Q: How can a small binder cover a mostly helical site where aromatic and aliphatic side chains lie among charged ones? The target is ribosomal RNA large subunit methyltransferase H from Candidatus Peregrinibacteria.

Target: MHRITLLCVGPIKTKWIAEGCAHFLERLGHAVRMEVIEVPASKQTDPAKQREEESQRILAALEKREGDVWVLDESGKAQTSPAFASSLGALRDTGRTIIFVLGGAYGLTDPIRKRAHRVLKLSDMTFPHELCRLIFLEQLYRVTEINKGSGYHHA

Starting minibinder: GAQEILDALVDFIASGGDDEGQRRVYEAVSRSDNPAIRIMAFVVMDQFKSDGKSVEELVELAKEMAPRLRGEARDFARSLVERLEELAS

The predicted pose of the binder on its target:
């Protein structure tokens, strides 16, 4: 199975969001070998300090791992599900692990984006950070279904 | 669109969660470009079918979702509350 890592911040505290994430992780597990690594959320109240601390924890985790780093960020390129499926399939064929990076409530600092092989935008709509993880997992599920040729993404 | 998903989801719940209704929800969801609406439909369907939540519990879930959402997705969550409240009455 293709190895995929999601590197993200803190546990999901909102129950229905956590349950939704678990739902899609279970479904994804039939198609990919999924690993979720949560760095601790910062205890800082200042947004800039929180972003810096969480980004440093993410960078430290990235330095311990090999793979293609795909950062999920508002500054990234929009993508269609078929385009995302094609990109994922191409990387799977190389045997490289994909490491998706998703920031916390205040996003990521520039060094993480500079480390990225790709910077992708989840959606043109903005979401609270916990929902971003759930939306990402659903989109990844759609993409794996496209690559299997199932009817979920009616394309 | 959003109305198609709402109708399919409410029909699925009203039917007691039958397999045909589930398939229709999947089909409606697959046509949506709004990821927030898609995740809401999946979560509500799973809570009803797999976790055995009552319609009243689903009303409370939908009320919890709405403030975390914006635009069309928030409108969907609010419409879902209204439709589920009708079923519970």
């Amino acid at each position: 199975m293709h190895r995929i890592t999601l590197l993200c911040v803190g546990p999901i505290k909102t129950k229905w969001i956590a349950e939704g994430c678990a739902h899609f992780l279970e479904r994804l597990g039939h198609a990919v070998r999924m690993e979720v690594i949560e760095v601790p959320a910062s205890k800082q109240t200042d947004p800039a300090k929180q972003r810096e601390e969480e980004s440093q924890r993410i960078l430290a985790a990235l330095e311990k791992r090999e793979g293609d780093v795909w950062v999920l960020d508002e500054s990234g390129k929009a993508q269609t599900s078929p385009a995302f499926a094609s990109s994922l399939g191409a990387l799977r064929d190389t045997g490289r692990t994909i490491i998706f990076v998703l920031g916390g409530a205040y996003g990521l600092t520039d060094p993480i984006r500079k480390r990225a092989h790709r910077v992708l935008k989840l959606s043109d709509m903005t979401f609270p950070h916990e929902l971003c993880r759930l939306i990402f997992l659903e989109q990844l599920y759609r993409v794996t279904e496209i690559n299997k040729g199932s009817g979920y993404h009616h394309a | 669109g959003a109305q198609e998903i709402l109708d399919a989801l409410v029909d699925f719940i009203a039917s007691g969660g039958d397999d045909e209704g589930q398939r229709r929800v999947y089909e409606a969801v697959s046509r949506s470009d709004n990821p927030a609406i898609r995740i809401m439909a999946f979560v509500v369907m799973d809570q009803f079918k797999s976790d055995g939540k009552s319609v009243e519990e689903l009303v409370e879930l939908a009320k919890e979702m709405a403030p975390r959402l914006r635009g069309e997705a928030r409108d969907f969550a609010r419409s879902l509350v209204e439709r589920l409240e009708e079923l519970a009455s």

A: It has to bury the greasy surface while giving nearby charges suitable partners. All structures and binding effects here are computed predictions, with nothing measured. Each candidate edits the binder and is compared with the reference, the best design so far.

Q: What does asparagine 34 to glutamine do, in the loop before helix 3?

A: It is predicted to diminish binding. Asn34 grazes the target's Met125, whereas glutamine finds no lasting partner and the binder sits differently. So faint a contact hardly explains the loss.

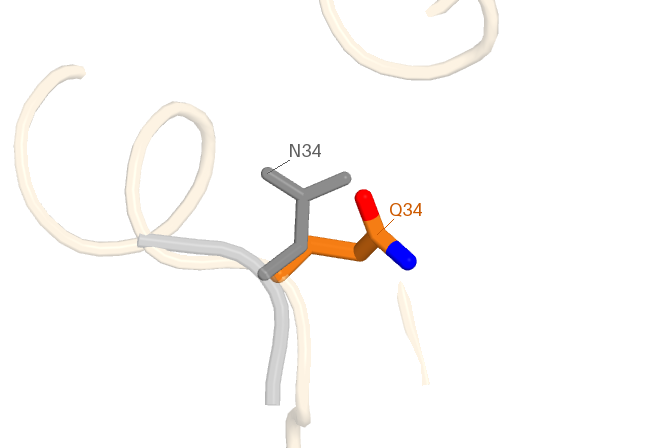
Asparagine 34 to glutamine, with the old binder overlaid on the new pose; close-ups show old side chains gray, new ones orange and any nearby target residues blue. The close-ups each come from a single predicted structure, whose polar contacts are dashed; the discussion ignores those that don't recur across predictions.

Q: And asparagine 34 to leucine, with alanine 36 to lysine in helix 3?

A: The pair comes out behind in the prediction. Contacts with the target's Met125 and Phe127 vanish, and the pose changes. Lysine may suit that nonpolar spot poorly, but either edit could be responsible.

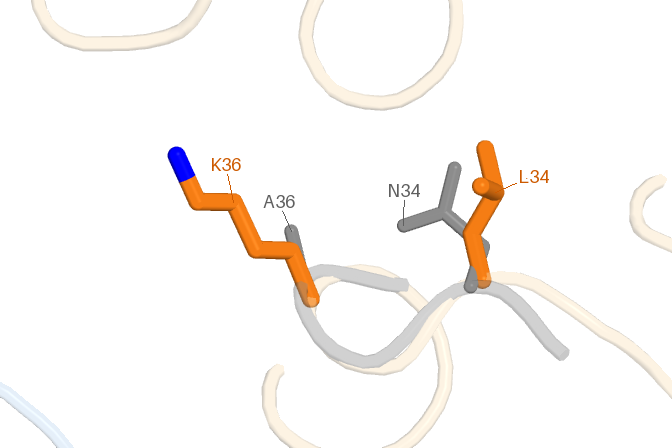
Alanine 36 to lysine and asparagine 34 to leucine, with the old binder overlaid.

Q: What about arginine 38 to leucine in helix 3, with glutamate 64 to isoleucine in helix 4?

A: Together they are predicted to diminish binding sharply. In the altered pose, leucine touches the target's Glu138 but cannot form arginine's salt bridge, and position 64 leaves the target's Trp16. Both losses may contribute.

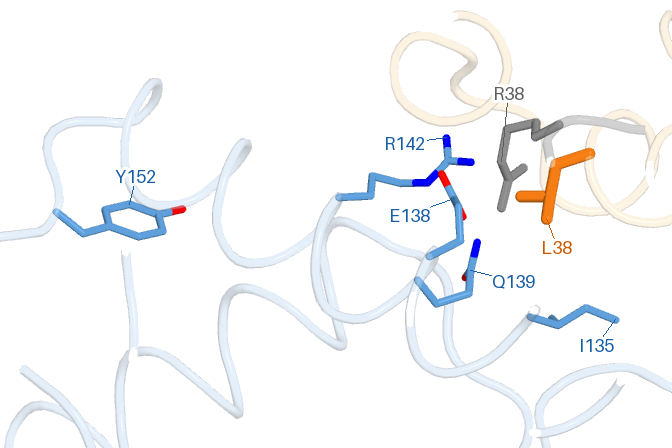
Arginine 38 to leucine, near target Glu138 and Arg142.

Q: How does aspartate 46 to tryptophan fare in helix 3?

A: Predicted binding is about unchanged, so the starting design remains the reference. Aspartate rests against the target's His23, while tryptophan, in a different pose, meets the target's Trp16, Pro128 and Leu131.

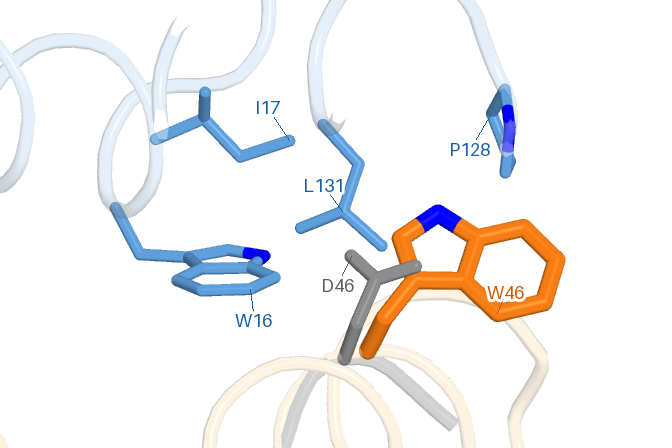
Aspartate 46 to tryptophan, with the old binder overlaid, near target Trp16, Pro128 and Leu131.

Q: And tyrosine 26 to glutamate, in helix 2?

A: This is predicted to boost binding and becomes the reference. A hydrogen bond to the target's Arg27 gives way to a salt bridge, and the binder's Phe42 also reaches that arginine. Charge pairing plausibly outweighs the contacts lost with the target's Tyr152 and His154.

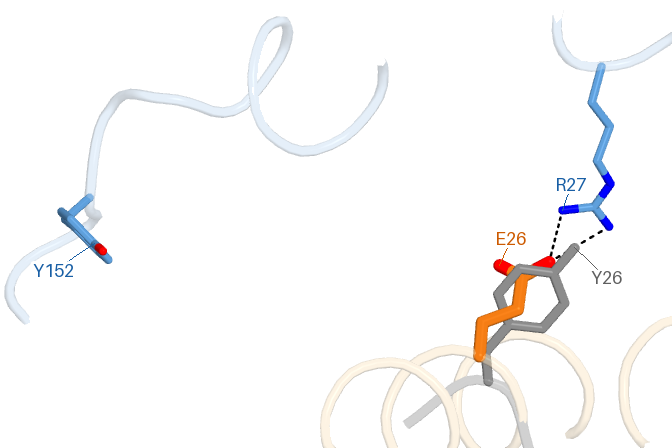
Tyrosine 26 to glutamate, with target Arg27 and Tyr152.

Q: What does aspartate 46 to tryptophan do on this reference?

A: It comes out far ahead in the prediction and is kept. Aspartate hydrogen-bonds to the target's His23; tryptophan instead lies against His23, Phe24 and Arg27, although the binder's Phe42 loses Arg27. A broad ring suits such flat side chains. Since the same edit was neutral earlier, its benefit appears to depend on Glu26, perhaps through the pose.

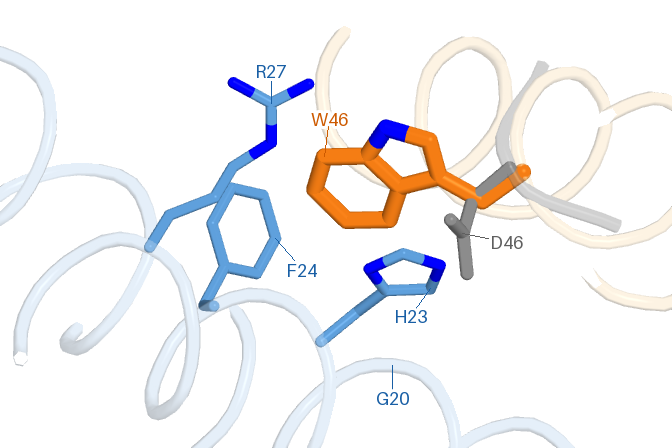
Aspartate 46 to tryptophan, beside target His23, Phe24 and Arg27.

Q: What of arginine 31 to serine in helix 2, with leucine 61 to histidine in helix 4?

A: This candidate falls behind in the prediction. The old side chains lean on the target's His154 and Trp16 respectively, and neither replacement holds on. The binder's Gln47 also loses its hydrogen bond to the target's Glu19. Neither edit can be singled out.

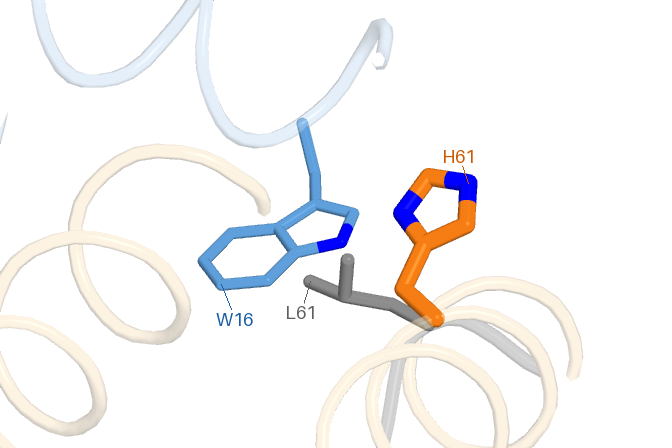
Leucine 61 to histidine, near target Trp16.

Q: And phenylalanine 42 to arginine, in helix 3?

A: The edit is predicted to diminish binding. Phenylalanine nestles among the target's Phe24, Glu138 and Tyr152. Arginine keeps Phe24, reaches Tyr141 and pairs with Glu138, but loses Tyr152 and brings positive charge near the target's Arg142. The new salt bridge apparently fails to compensate.

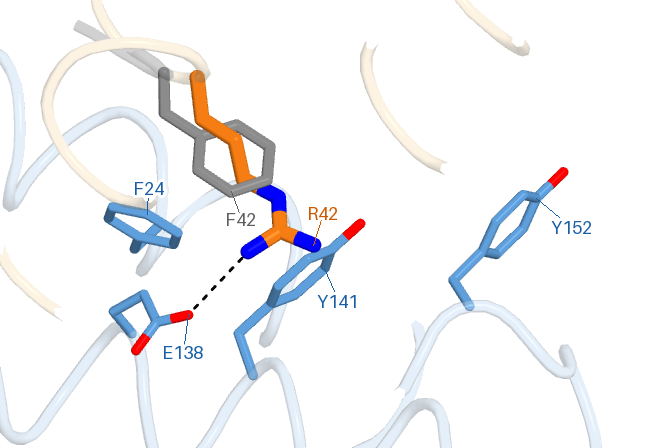
Phenylalanine 42 to arginine, among target Phe24, Glu138, Tyr141 and Tyr152.

Q: How about arginine 70 to serine, in a loop?

A: It lands far behind in the prediction. Neither residue holds a stable contact with the target here, so the interface offers no explanation.

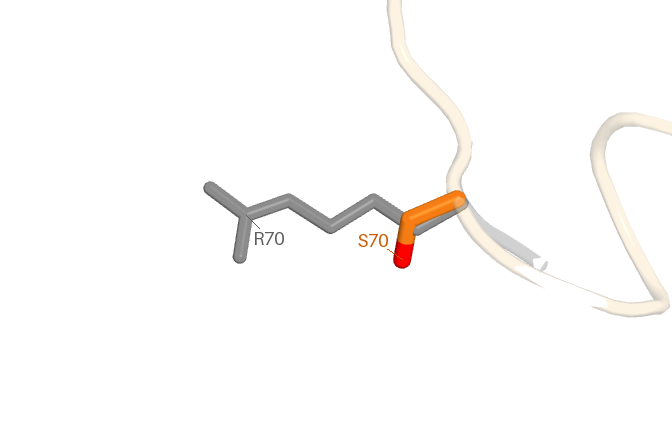
Arginine 70 to serine, with the old binder overlaid on the new pose.

Q: What happens with glutamate 26 to aspartate plus arginine 38 to alanine?

A: Predicted binding is greatly diminished, and the binder cannot be placed reliably. The original residues form salt bridges with the target's Arg27 and Glu138. Shortening one and stripping the other's charge could disrupt both, but the new contacts are uncertain.

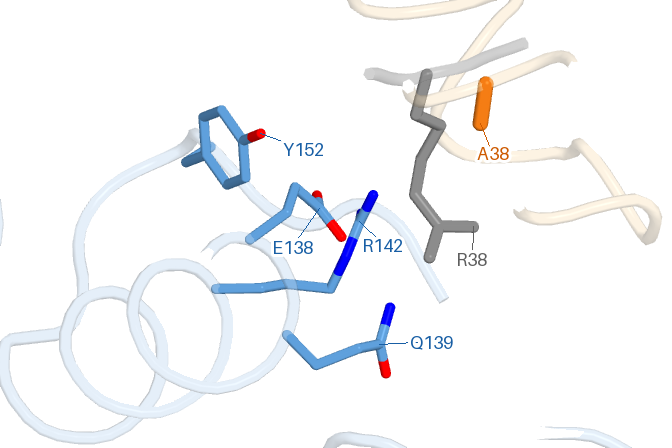
Arginine 38 to alanine, near target Glu138 and Arg142.

Q: And phenylalanine 42 to leucine?

A: The prediction puts it far behind. Leucine retains the target's Phe24 but loses Glu138 and Tyr152. Taken with the arginine candidate, this suggests that the position needs an aromatic ring's breadth, beyond mere greasiness or length.

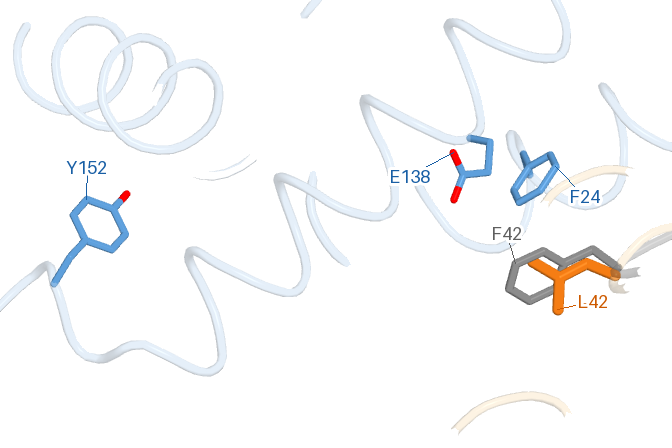
Phenylalanine 42 to leucine, with target Phe24, Glu138 and Tyr152.

Q: What about proline 35 to alanine with isoleucine 39 to alanine, both in helix 3?

A: The pair is predicted to boost binding and is carried forward. Position 35 moves from the target's Ile135 to Gln139, while position 39 keeps Ile135 and Glu138 but releases Leu134. The binder's Ala36, Met40 and Val43 now meet the target's Phe127, Trp16 and Leu134 respectively. Smaller side chains may let the helix settle closer, though the credit belongs to the edits jointly.

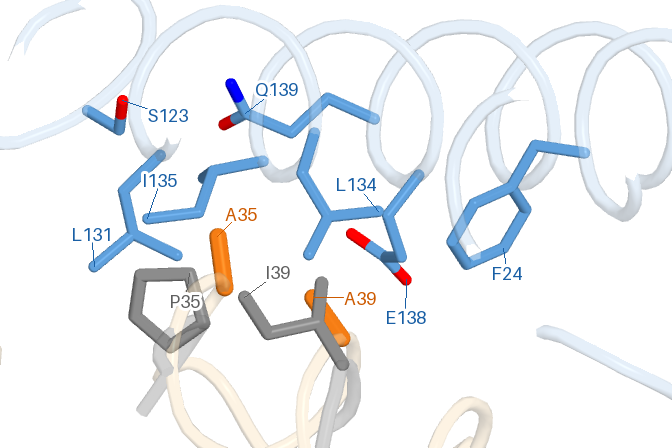
Isoleucine 39 to alanine and proline 35 to alanine, near target Leu134, Ile135, Glu138 and Gln139.

Q: Does aspartate 33 to tryptophan, in a loop, matter?

A: It comes out level in the prediction and is not adopted. Neither side chain engages the target consistently, so the large ring seems to have nothing to cover.

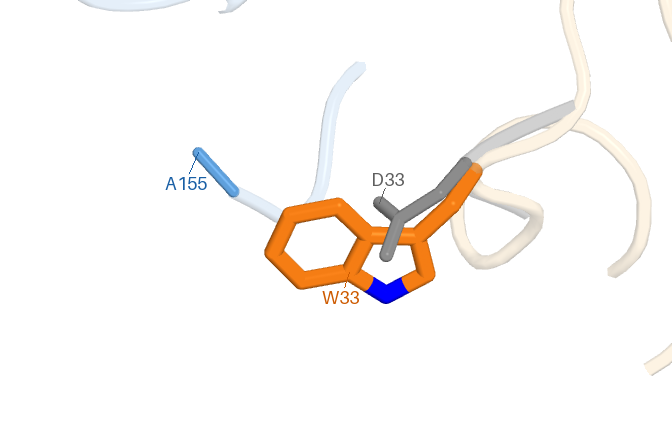
Aspartate 33 to tryptophan, near target Ala155.

Q: And serine 30 to proline, in helix 2?

A: Predicted binding stays much the same, as does the reference. Proline keeps the backbone hydrogen bond to the target's Arg142 and rests against Tyr152. Serine's hydrogen bonds to the backbone of the target's Tyr152 and His154 disappear, suggesting they are dispensable or their loss is offset.

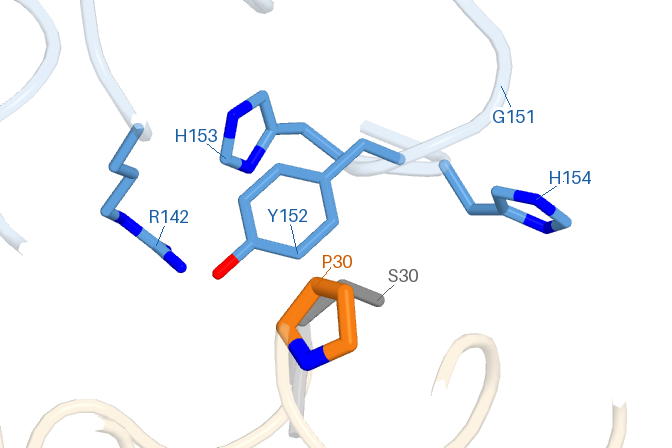
Serine 30 to proline, beside target Arg142, Tyr152 and His154.

Q: What does arginine 38 to lysine do?

A: It is predicted to diminish binding substantially. Lysine loses the salt bridge to the target's Glu138 and the snug fit against Glu138 and Arg142, yet remains near Arg142's like charge. The binder's Ala39 also slips from the target's Ile135 and Glu138 to Leu134. Arginine's reach and flat guanidinium group probably matter as well as its charge.

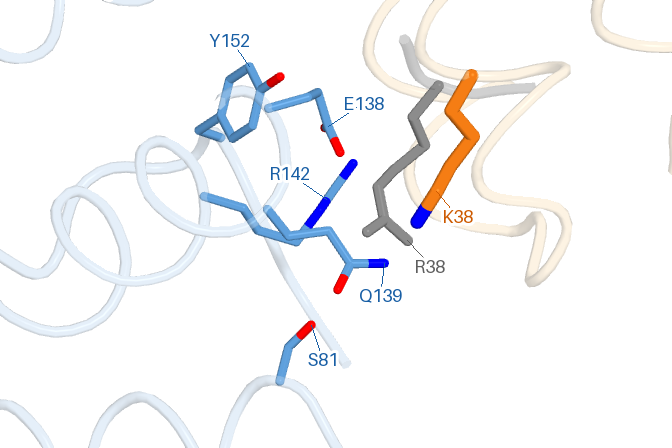
Arginine 38 to lysine, near target Glu138 and Arg142.

Q: And alanine 35 to leucine?

A: This ends up far behind in the prediction. Leucine adds the target's Phe127 and Ile135 to alanine's Gln139 contact, but the pose shifts. Although new polar contacts form, the binder's Ala36, Ala39 and Met40 lose the target's Phe127, Glu138 and Trp16 respectively. The extra bulk may pry the helix out of place.

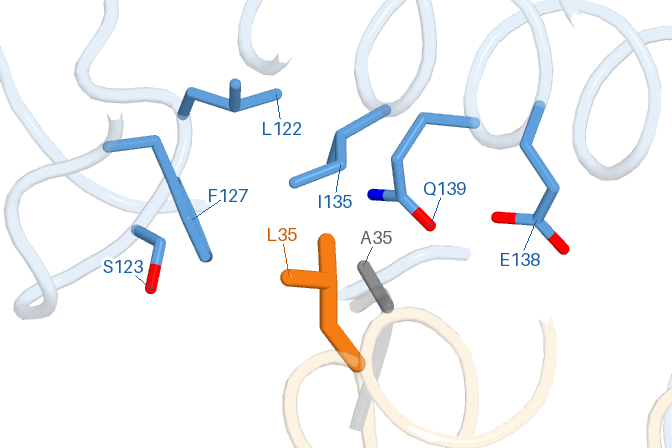
Alanine 35 to leucine, among target Phe127, Ile135 and Gln139.

Q: How does arginine 70 to methionine fare?

A: The prediction shows no real change, and the edit is not kept. In this reference, arginine hydrogen-bonds to the backbone of the target's Thr126; methionine only brushes Asp124, Thr126 and Phe127. Length may matter more than charge, although the serine edit was made on a different reference.

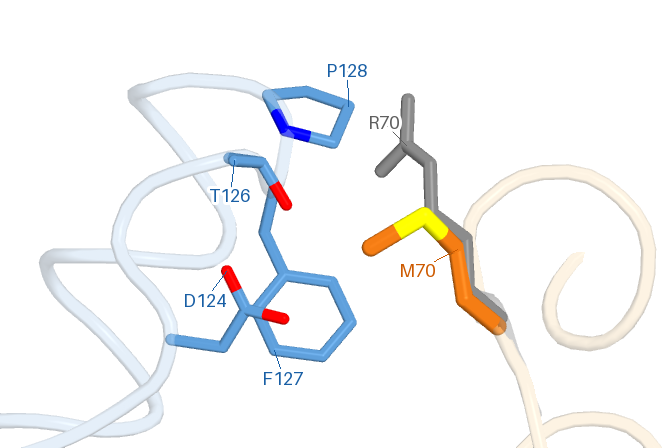
Arginine 70 to methionine, near target Asp124, Thr126 and Phe127.

Q: What about valine 29 to glutamine in helix 2, with alanine 36 to glycine?

A: They are predicted to diminish binding. Position 29 trades contact with the target's Tyr152 for a backbone hydrogen bond to Arg142. Position 36 gives up the target's Phe127, now met by the binder's Leu69, and merely skims Ile135. Lost nonpolar contact or glycine's helix-loosening tendency could be responsible.

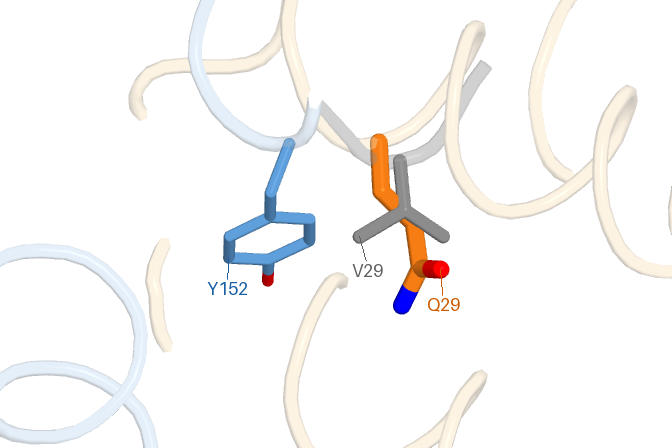
Valine 29 to glutamine, beside target Tyr152.

Q: Which design is best overall?

A: The one combining tyrosine 26 to glutamate, aspartate 46 to tryptophan, proline 35 to alanine and isoleucine 39 to alanine. It comes out far ahead of the start in the prediction, with a confidently modelled interface.

Final sequence: GAQEILDALVDFIASGGDDEGQRRVEEAVSRSDNAAIRAMAFVVMWQFKSDGKSVEELVELAKEMAPRLRGEARDFARSLVERLEELAS

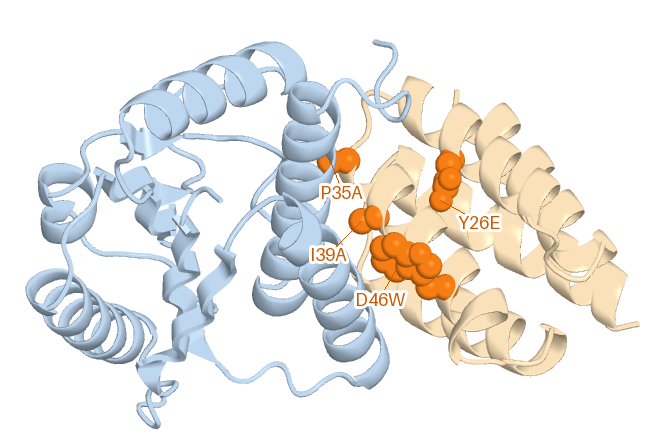
The final complex, with the target pale blue, the binder pale orange and side chains that differ from the start as orange spheres.

Q: What does this target want from a binder?

A: The predictions favor an interface built on helix 3, with Arg38 pairing with the target's Glu138, Phe42 among its Phe24, Tyr141 and Tyr152, and Trp46 across its His23, Phe24 and Arg27. They favor glutamate at 26 alongside that tryptophan, although its salt bridge is not among the final model's contacts, and small alanines at 35 and 39 together.

With evidence only from paired edits, they also favor keeping the binder's Val29, Arg31 and Ala36, and its Leu61 and Glu64 against the target's Trp16. They argue against replacing Arg38, even with lysine, and against leucine or arginine at 42, leucine at 35, glutamine at 34 and serine at 70.